# Tuning a nanobody against a DUF4404 protein

The target is a DUF4404 family protein from Candidatus Methylospira mobilis, or possibly one domain of it. The site is largely helical, mixing hydrophobic side chains with many acidic ones.

Target sequence: MMEKIMSKSEISRALDALRQEIDQIENSAHDDKQRLLALLDTIEDSQEERTEAEAPHALLSEVSEALTEFEVKHPSITGILNDILVILGNSGI

Starting nanobody: QVQLQESGGGLVQAGGSLRLSCAASGHTSSLRATGWFRQAPGKEREFVGAISSSGRATSYADSVKDRFTISRDNAKNTVYLEMNNLKPEDTAVYYCAARKRTFLLFYDEDGYDYWGQGTQVTVSS

Predicted complex (target, then binder):
């Protein structure tokens, strides 16, 4: 119970930080911003409704892909994505 | 397996409106986005717009963004394309497509895993 409560609090803070960073992406990088918002939205959705699929493997693969792709372009985001990857991995993989 | 079925196509006068539906069945919980594409005779298929499974992320082609709206009804597993102020150049077969991945550009048709059969929209002058 404590571990699950801490994981949910940790993921919420990480998702809030991610949203703040995505909001700061310039409109000239609209495609990057759009893909990241869609990914954020999917992660948030998985945390609110899913009971048995807390972090499906496909979602973790997508987070990892985003981390790799944006390591150079959006370095402030990659740290947050890595935190999310670890939190989601610990919660159900 | 996911099956997609478009409906709502037809003949409409320029300036008119039409609503297309894309009904999904099968393993719909695996879907992360649904998009609309269209193909006019003799042209390549082009992106129209897309919506994420939550409904919060949307994208539209520049040619339609002020006239078309995509929405979804998760209870019915249905995505809608509301087309307003239709023009003859909107005449095409409209396809819905769905995908299992979120982290792809919405307009990249190669990223869509499932496709409907298409529904004809004809806009007369």
């Amino acid at each position: 119970m404590m571990e699950k409560i801490m994981s949910k609090s940790e993921i919420s803070r990480a998702l809030d930080a991610l949203r703040q960073e995505i909001d700061q992406i310039e409109n000239s990088a609209h495609d990057d911003k759009q893909r990241l918002l869609a990914l954020l939205d999917t992660i948030e959705d998985s945390q609110e409704e899913r009971t048995e699929a807390e972090a499906p493997h496909a979602l973790l693969s997508e987070v990892s892909e985003a981390l790799t792709e944006f390591e150079v372009k959006h370095p402030s985001i990659t740290g947050i994505l890595n935190d999310i990857l670890v939190i989601l991995g610990n919660s159900g993989i | 397996q996911v099956q997609l079925q478009e409906s709502g196509g037809g003949l409409v006068q320029a300036g008119g409106s039409l609503r297309l539906s894309c009904a999904a069945s099968g393993h719909t919980s695996s879907l992360r986005a649904t998009g609309w594409f269209r193909q006019a005779p003799g042209k390549e298929r082009e992106f129209v717009g897309a919506i994420s499974s939550s409904g919060r992320a949307t994208s539209y082609a520049d040619s339609v963004k002020d006239r078309f709206t995509i929405s979804r009804d998760n209870a019915k597993n249905t995505v809608y394309l509301e087309m307003n102020n239709l023009k003859p150049e909107d005449t095409a077969v409209y396809y819905c497509a769905a995908r299992k991945r979120t982290f792809l550009l919405f307009y990249d048709e190669d990223g869509y895993d499932y496709w409907g059969q298409g529904t004809q929209v004809t806009v007369s002058s």

All structures and outcomes here are a model's predictions, and real binding may differ. Numbering runs sequentially along each chain, not by an antibody scheme. Every mutation is in the nanobody's binding loops (CDR1 to CDR3), and each round is compared with the reference, the best design so far.

## Round 1

What do Arg32Tyr, Phe103Leu and Leu104Asn do together?

The variant scores far below the reference and is dropped. It cannot be placed reliably on the target. Arg32 and Leu104 made only marginal contact, whereas Phe103 in CDR3 lay against target Leu39, Ala66 and Phe70, so losing that ring is a plausible cause.

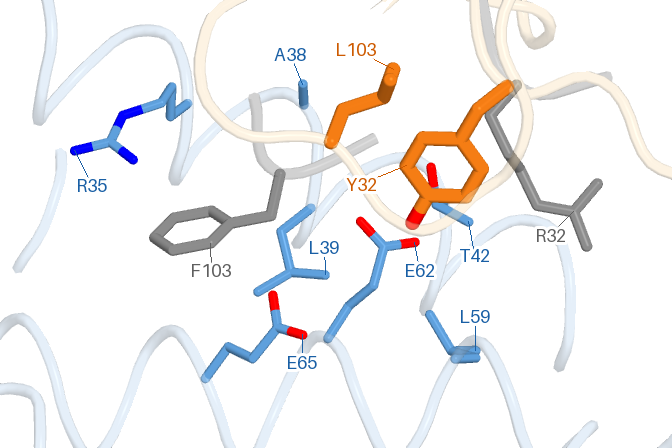
Phe103Leu and Arg32Tyr overlaid on the earlier pose, with old side chains gray, new ones orange, and target residues including Leu39 and Thr42 blue. Only one of the repeated predictions is pictured each time, with dashes for its possible hydrogen bonds; the description keeps to bonds found in a majority of the models.

## Round 2

How do Ser59His, Lys100Asn and Leu105Asp fare?

They underperform badly in silico, with no dependable pose, and are discarded. Ser59 hydrogen-bonded to target Gln34, and Leu105 rested on target Asp31 and Arg35. An aspartate there may be repelled by target Asp31.

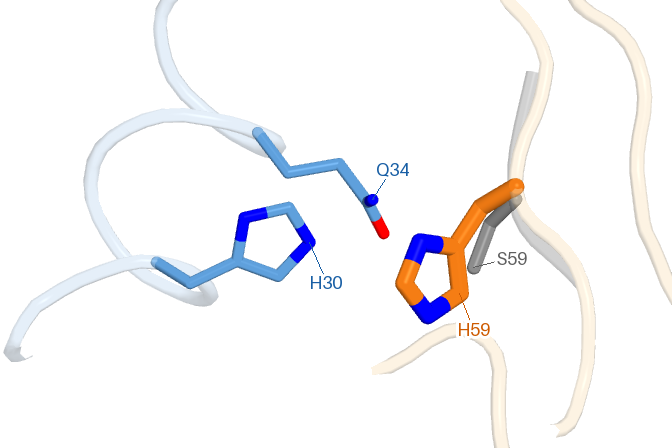
Ser59His overlaid on the earlier pose, beside target His30 and Gln34.

## Round 3

What comes of Ser54Thr, Thr102Val and Leu105Pro?

This variant outperforms the reference in silico and replaces it. Val102 gives up a hydrogen bond to target Thr42 but stays against target Ala38 and Leu39, which suit a nonpolar side chain. Pro105 rests on target Arg35, and Thr54 keeps the hydrogen bond to target Asp41. Elsewhere, backbone hydrogen bonds form to target Gln34 and Arg35. No single mutation can be credited.

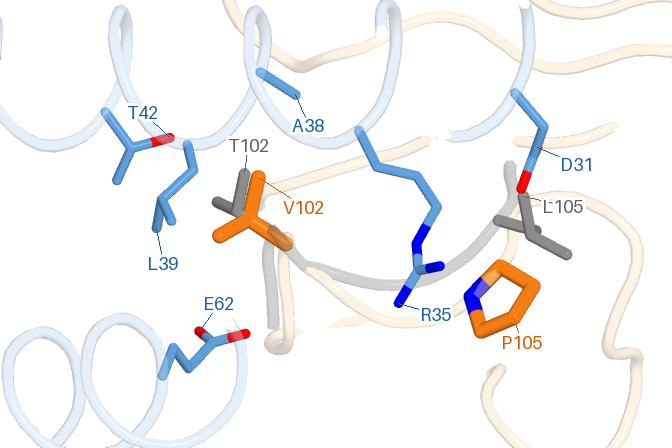
Thr102Val and Leu105Pro near target Arg35, Ala38 and Leu39.

## Round 4

How does the design respond to Phe103Trp and Tyr107Lys?

It scores above the reference, and both mutations stay. Trp103 keeps the hydrophobic contacts with target Leu36, Leu39, Ala66 and Phe70, and adds a hydrogen bond to target Glu69, which phenylalanine's ring cannot donate. Lys107 has no lasting contact, so tryptophan is the likelier contributor, though it is not tested alone.

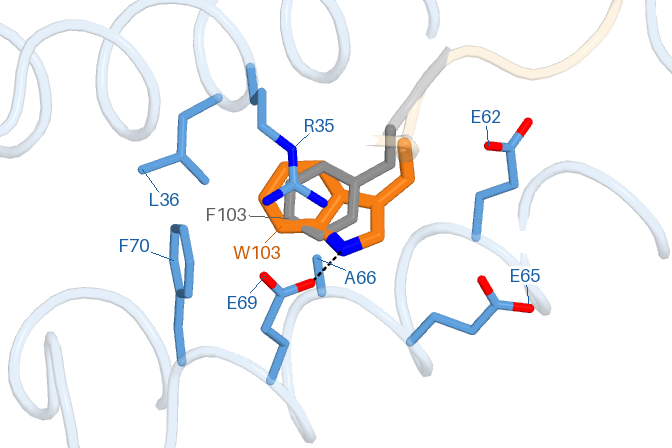
Phe103Trp among target Leu36, Ala66, Glu69 and Phe70.

## Round 5

What happens with Thr58Ala and Arg101His?

The pair falls far below the reference, without a reliable pose, and is set aside. Arg101 formed salt bridges with target Glu62 and Glu65, which a shorter, mostly neutral histidine probably cannot replace. Thr58 bonded to target Gln34 through its backbone, something alanine could in principle still do.

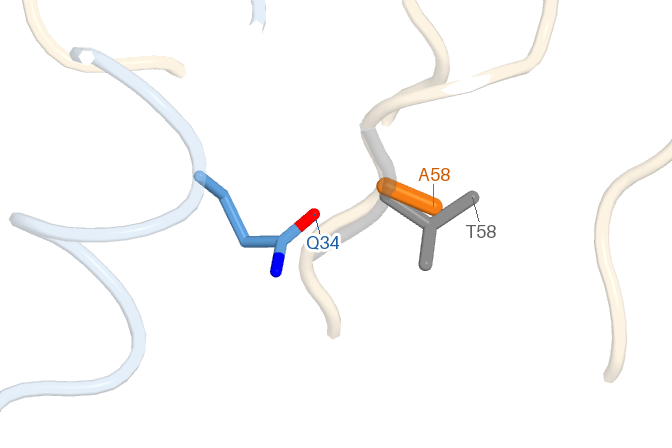
Thr58Ala beside target Gln34.

## Round 6

Where do Ser52Arg, Thr54Val and Thr58Tyr leave the design?

It lands far below the reference, which stands. The model cannot settle on a placement. Valine lacks the hydroxyl with which Thr54 bonded to target Asp41, and the two bulky newcomers may crowd CDR2.

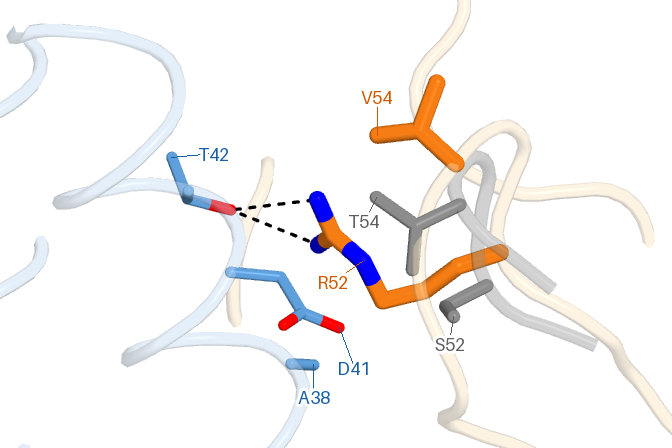
Ser52Arg and Thr54Val near target Ala38, Asp41 and Thr42.

## Round 7

What does Val102His do alone?

It underperforms heavily in silico and is rejected. Valine nestled against target Ala38, Leu39 and Thr42, while histidine yields no trustworthy pose. A larger, polar ring seems a poor match for this mostly nonpolar spot.

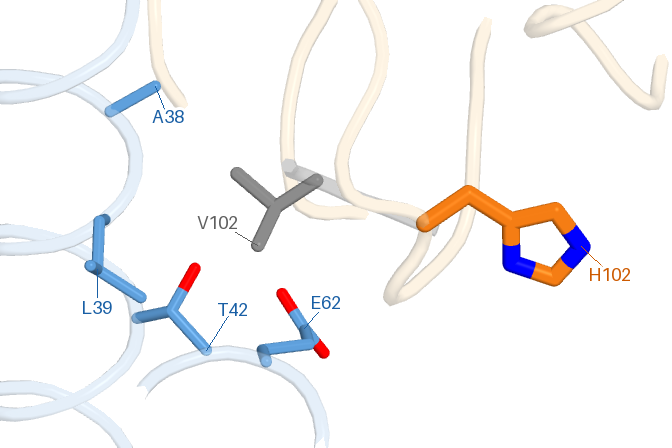
Val102His near target Ala38, Leu39 and Thr42.

## Round 8

How does Ala57His fare?

It scores far below the reference, so alanine stays. Ala57 touched target Gln34 and Ala38; histidine keeps both, reaches target Leu37, and hydrogen-bonds to target Gln34 and Asp41. These added contacts do not explain the decline.

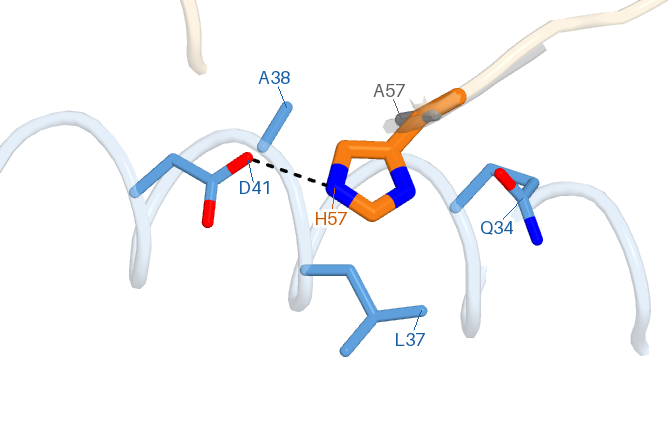
Ala57His with target Gln34, Leu37, Ala38 and Asp41.

## Round 9

What follows from Thr54Ser?

Restoring the original serine outperforms the reference in silico and is adopted. Both residues touch target Asp41 and hydrogen-bond to it, so the contacts offer no explanation. The result hints that round 3 owed its gain to the CDR3 mutations.

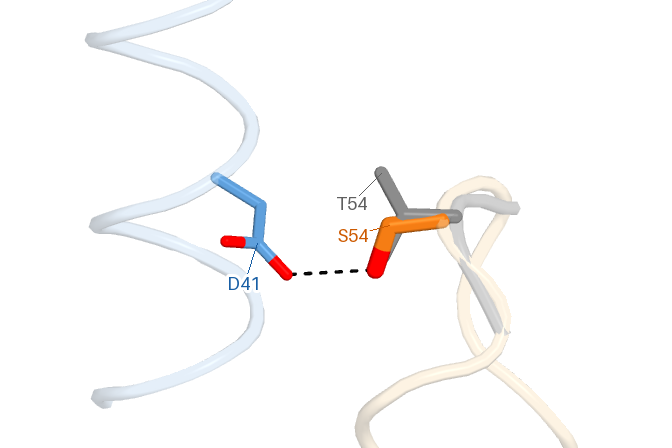
Thr54Ser beside target Asp41.

## Round 10

What is the effect of Arg56Ala with Phe106Arg?

The variant scores far below the reference, has no dependable placement, and is dropped. Arg56 sat near the like charge of target Arg19 but also formed a salt bridge with target Asp41, and Phe106 leaned on target Gln34. Losing the bridge or the ring could matter.

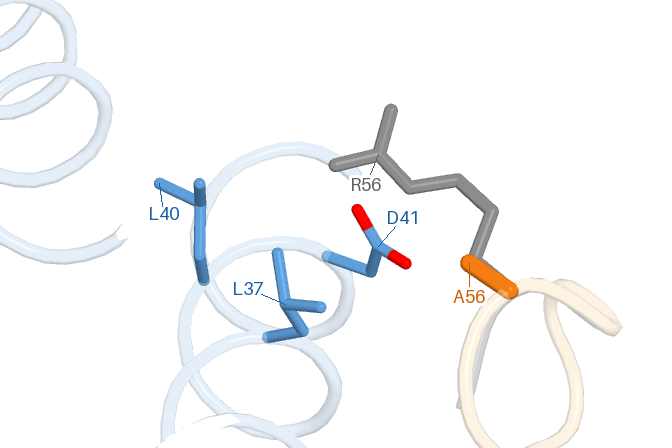
Arg56Ala overlaid on the earlier pose, near target Leu37, Leu40 and Asp41.

## Round 11

What about Arg32Tyr, Ala57Thr and Leu104Ser?

They underperform by a wide margin in silico and are not kept. Previously Arg32 touched target Thr42, Ala57 met target Gln34 and Ala38, and the Leu104 backbone bonded to target Arg35. With the new pose uncertain, the cause stays open.

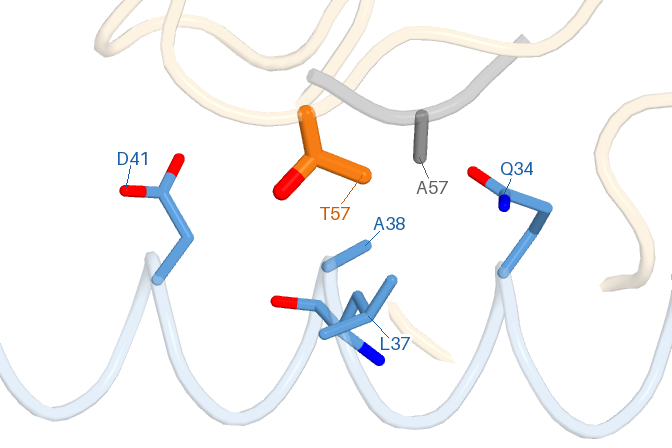
Ala57Thr near target Gln34, Leu37, Ala38 and Asp41.

## Round 12

How do Arg56Asp, Ala57Ser and Trp103Leu turn out?

The trio scores far below the reference and is abandoned. No convincing pose emerges. Asp56 would put a negative charge beside target Asp41, and Leu103 offers neither tryptophan's broad ring nor its hydrogen bond to target Glu69. Either could be responsible.

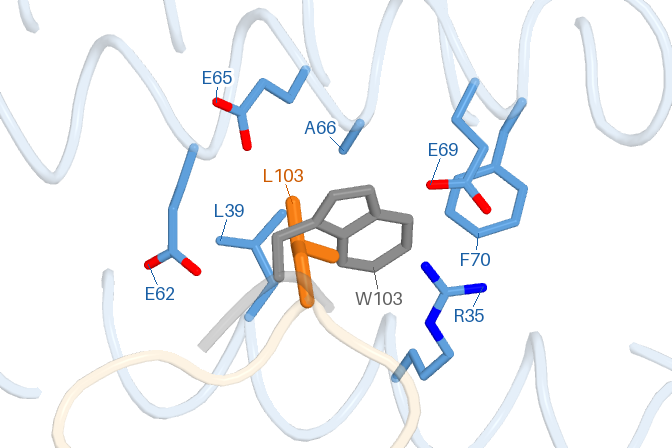
Trp103Leu among target Leu39, Ala66, Glu69 and Phe70.

## Round 13

What results from Ser52Thr, Ala57Val and Val102Ile?

Together they score above the reference and are carried forward. Thr52 rests on target Ala38, which serine only grazed, and hydrogen-bonds to target Asp41. Val57 trades target Gln34 for Asp41 while staying on Ala38, and Ile102 keeps valine's contacts. Arg56 gains salt bridges to target Asp45 and Glu48. These modest enlargements may jointly improve the fit along the helix.

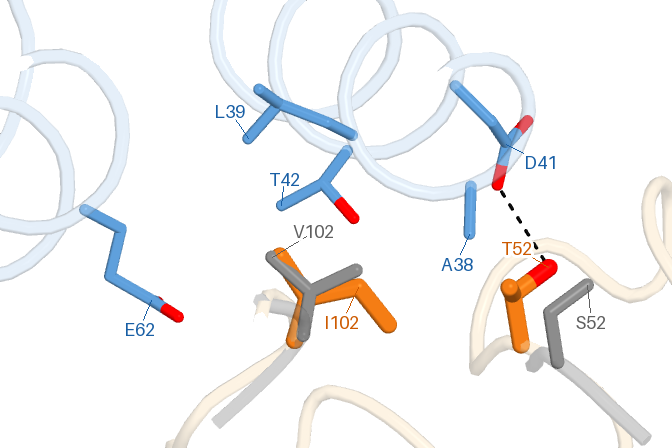
Val102Ile and Ser52Thr against target Ala38, Leu39, Asp41 and Thr42.

## Round 14

What does Arg101Pro do?

It underperforms sharply in silico, and arginine is retained. Proline only brushes target Glu62, and the salt bridges to target Glu62 and Glu65 vanish, as does that between Arg56 and target Glu48. As in round 5, positive charge here appears important.

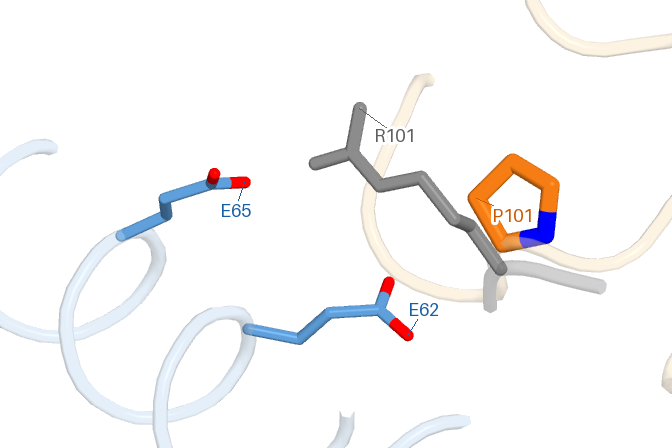
Arg101Pro beside target Glu62 and Glu65.

## Round 15

How does the design take Ser53Met, Ile102Leu and Pro105Arg?

It drops far below the reference, with no reliable pose, and none is kept. Ser53 had no stable contact. Leucine may fit target Ala38 and Leu39 less well than isoleucine, or Arg105 may be repelled by target Arg35, where proline rested.

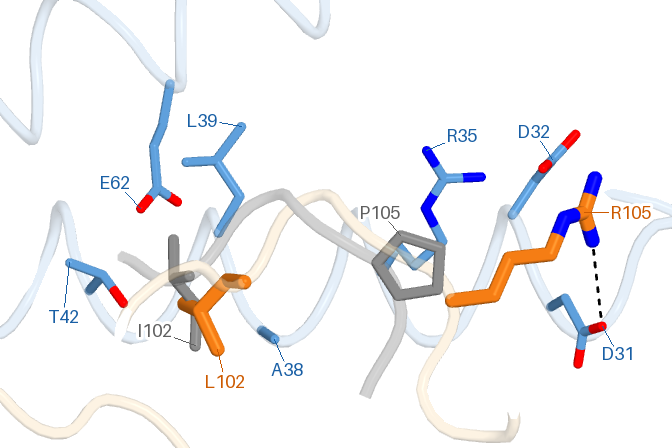
Ile102Leu and Pro105Arg near target Arg35, Ala38 and Leu39.

## Round 16

What do Ser59Leu, Lys100Tyr and Pro105Leu bring?

They score far below the reference and are discarded. The contacts do not show why: positions 59 and 100 remain peripheral, and Leu105 still meets target Arg35. Proline's rigidity may have helped shape CDR3.

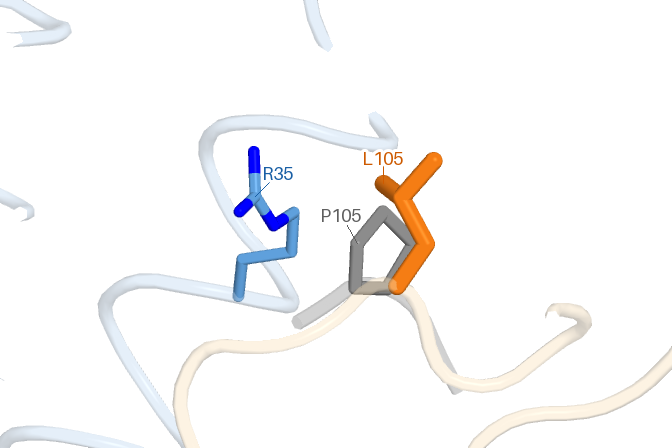
Pro105Leu beside target Arg35.

## Round 17

What happens with Arg32Asn, Arg56Lys and Trp103Phe?

The variant greatly underperforms in silico, leaving the reference unchanged. Asn32 hardly reaches target Thr42, Lys56 bridges to target Asp41 and Asp45 but not Glu48, and Phe103 loses contact with target Leu39 and the hydrogen bond to target Glu69. These losses may add up.

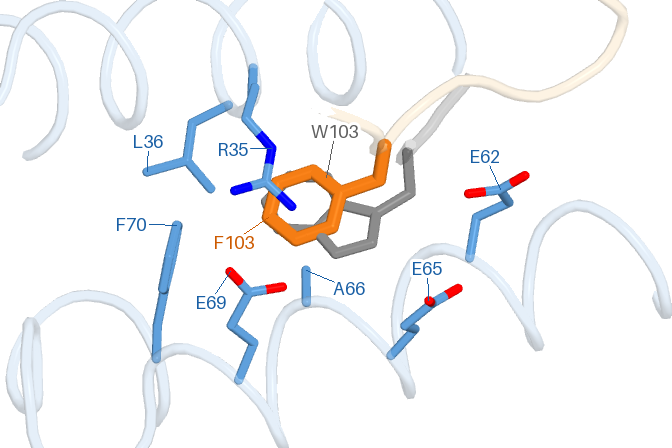
Trp103Phe among target Leu36, Ala66, Glu69 and Phe70.

## The best design and what this target wants

The round 13 design is best overall. It scores far above the start, with moderate confidence in its predicted interface, and carries Ser52Thr, Ala57Val, Thr102Ile, Phe103Trp, Leu105Pro and Tyr107Lys.

Final nanobody: QVQLQESGGGLVQAGGSLRLSCAASGHTSSLRATGWFRQAPGKEREFVGAITSSGRVTSYADSVKDRFTISRDNAKNTVYLEMNNLKPEDTAVYYCAARKRIWLPFKDEDGYDYWGQGTQVTVSS

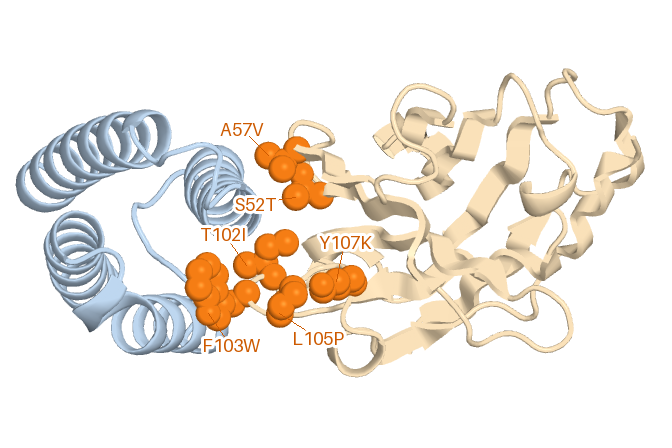
The final complex, with the target pale blue, the nanobody pale orange, and side chains that differ from the start as orange spheres.

In CDR3, the predictions favor arginine at 101 for target Glu62 and Glu65, and a nonpolar, beta-branched residue at 102 for target Ala38 and Leu39. The best design also has tryptophan at 103, covering the hydrophobic patch while bonding to target Glu69, and proline at 105 against target Arg35.

In CDR2, they favor small hydroxyl-bearing residues facing target Asp41 (threonine at 52, serine at 54), a compact nonpolar residue at 57, and arginine at 56 to span target Asp41, Asp45 and Glu48.

Single mutations argue against histidine at nanobody positions 57 or 102 and proline at 101. Combined mutations suggest, less firmly, avoiding a smaller residue at 103, a charge at 105, or the loss of Arg56.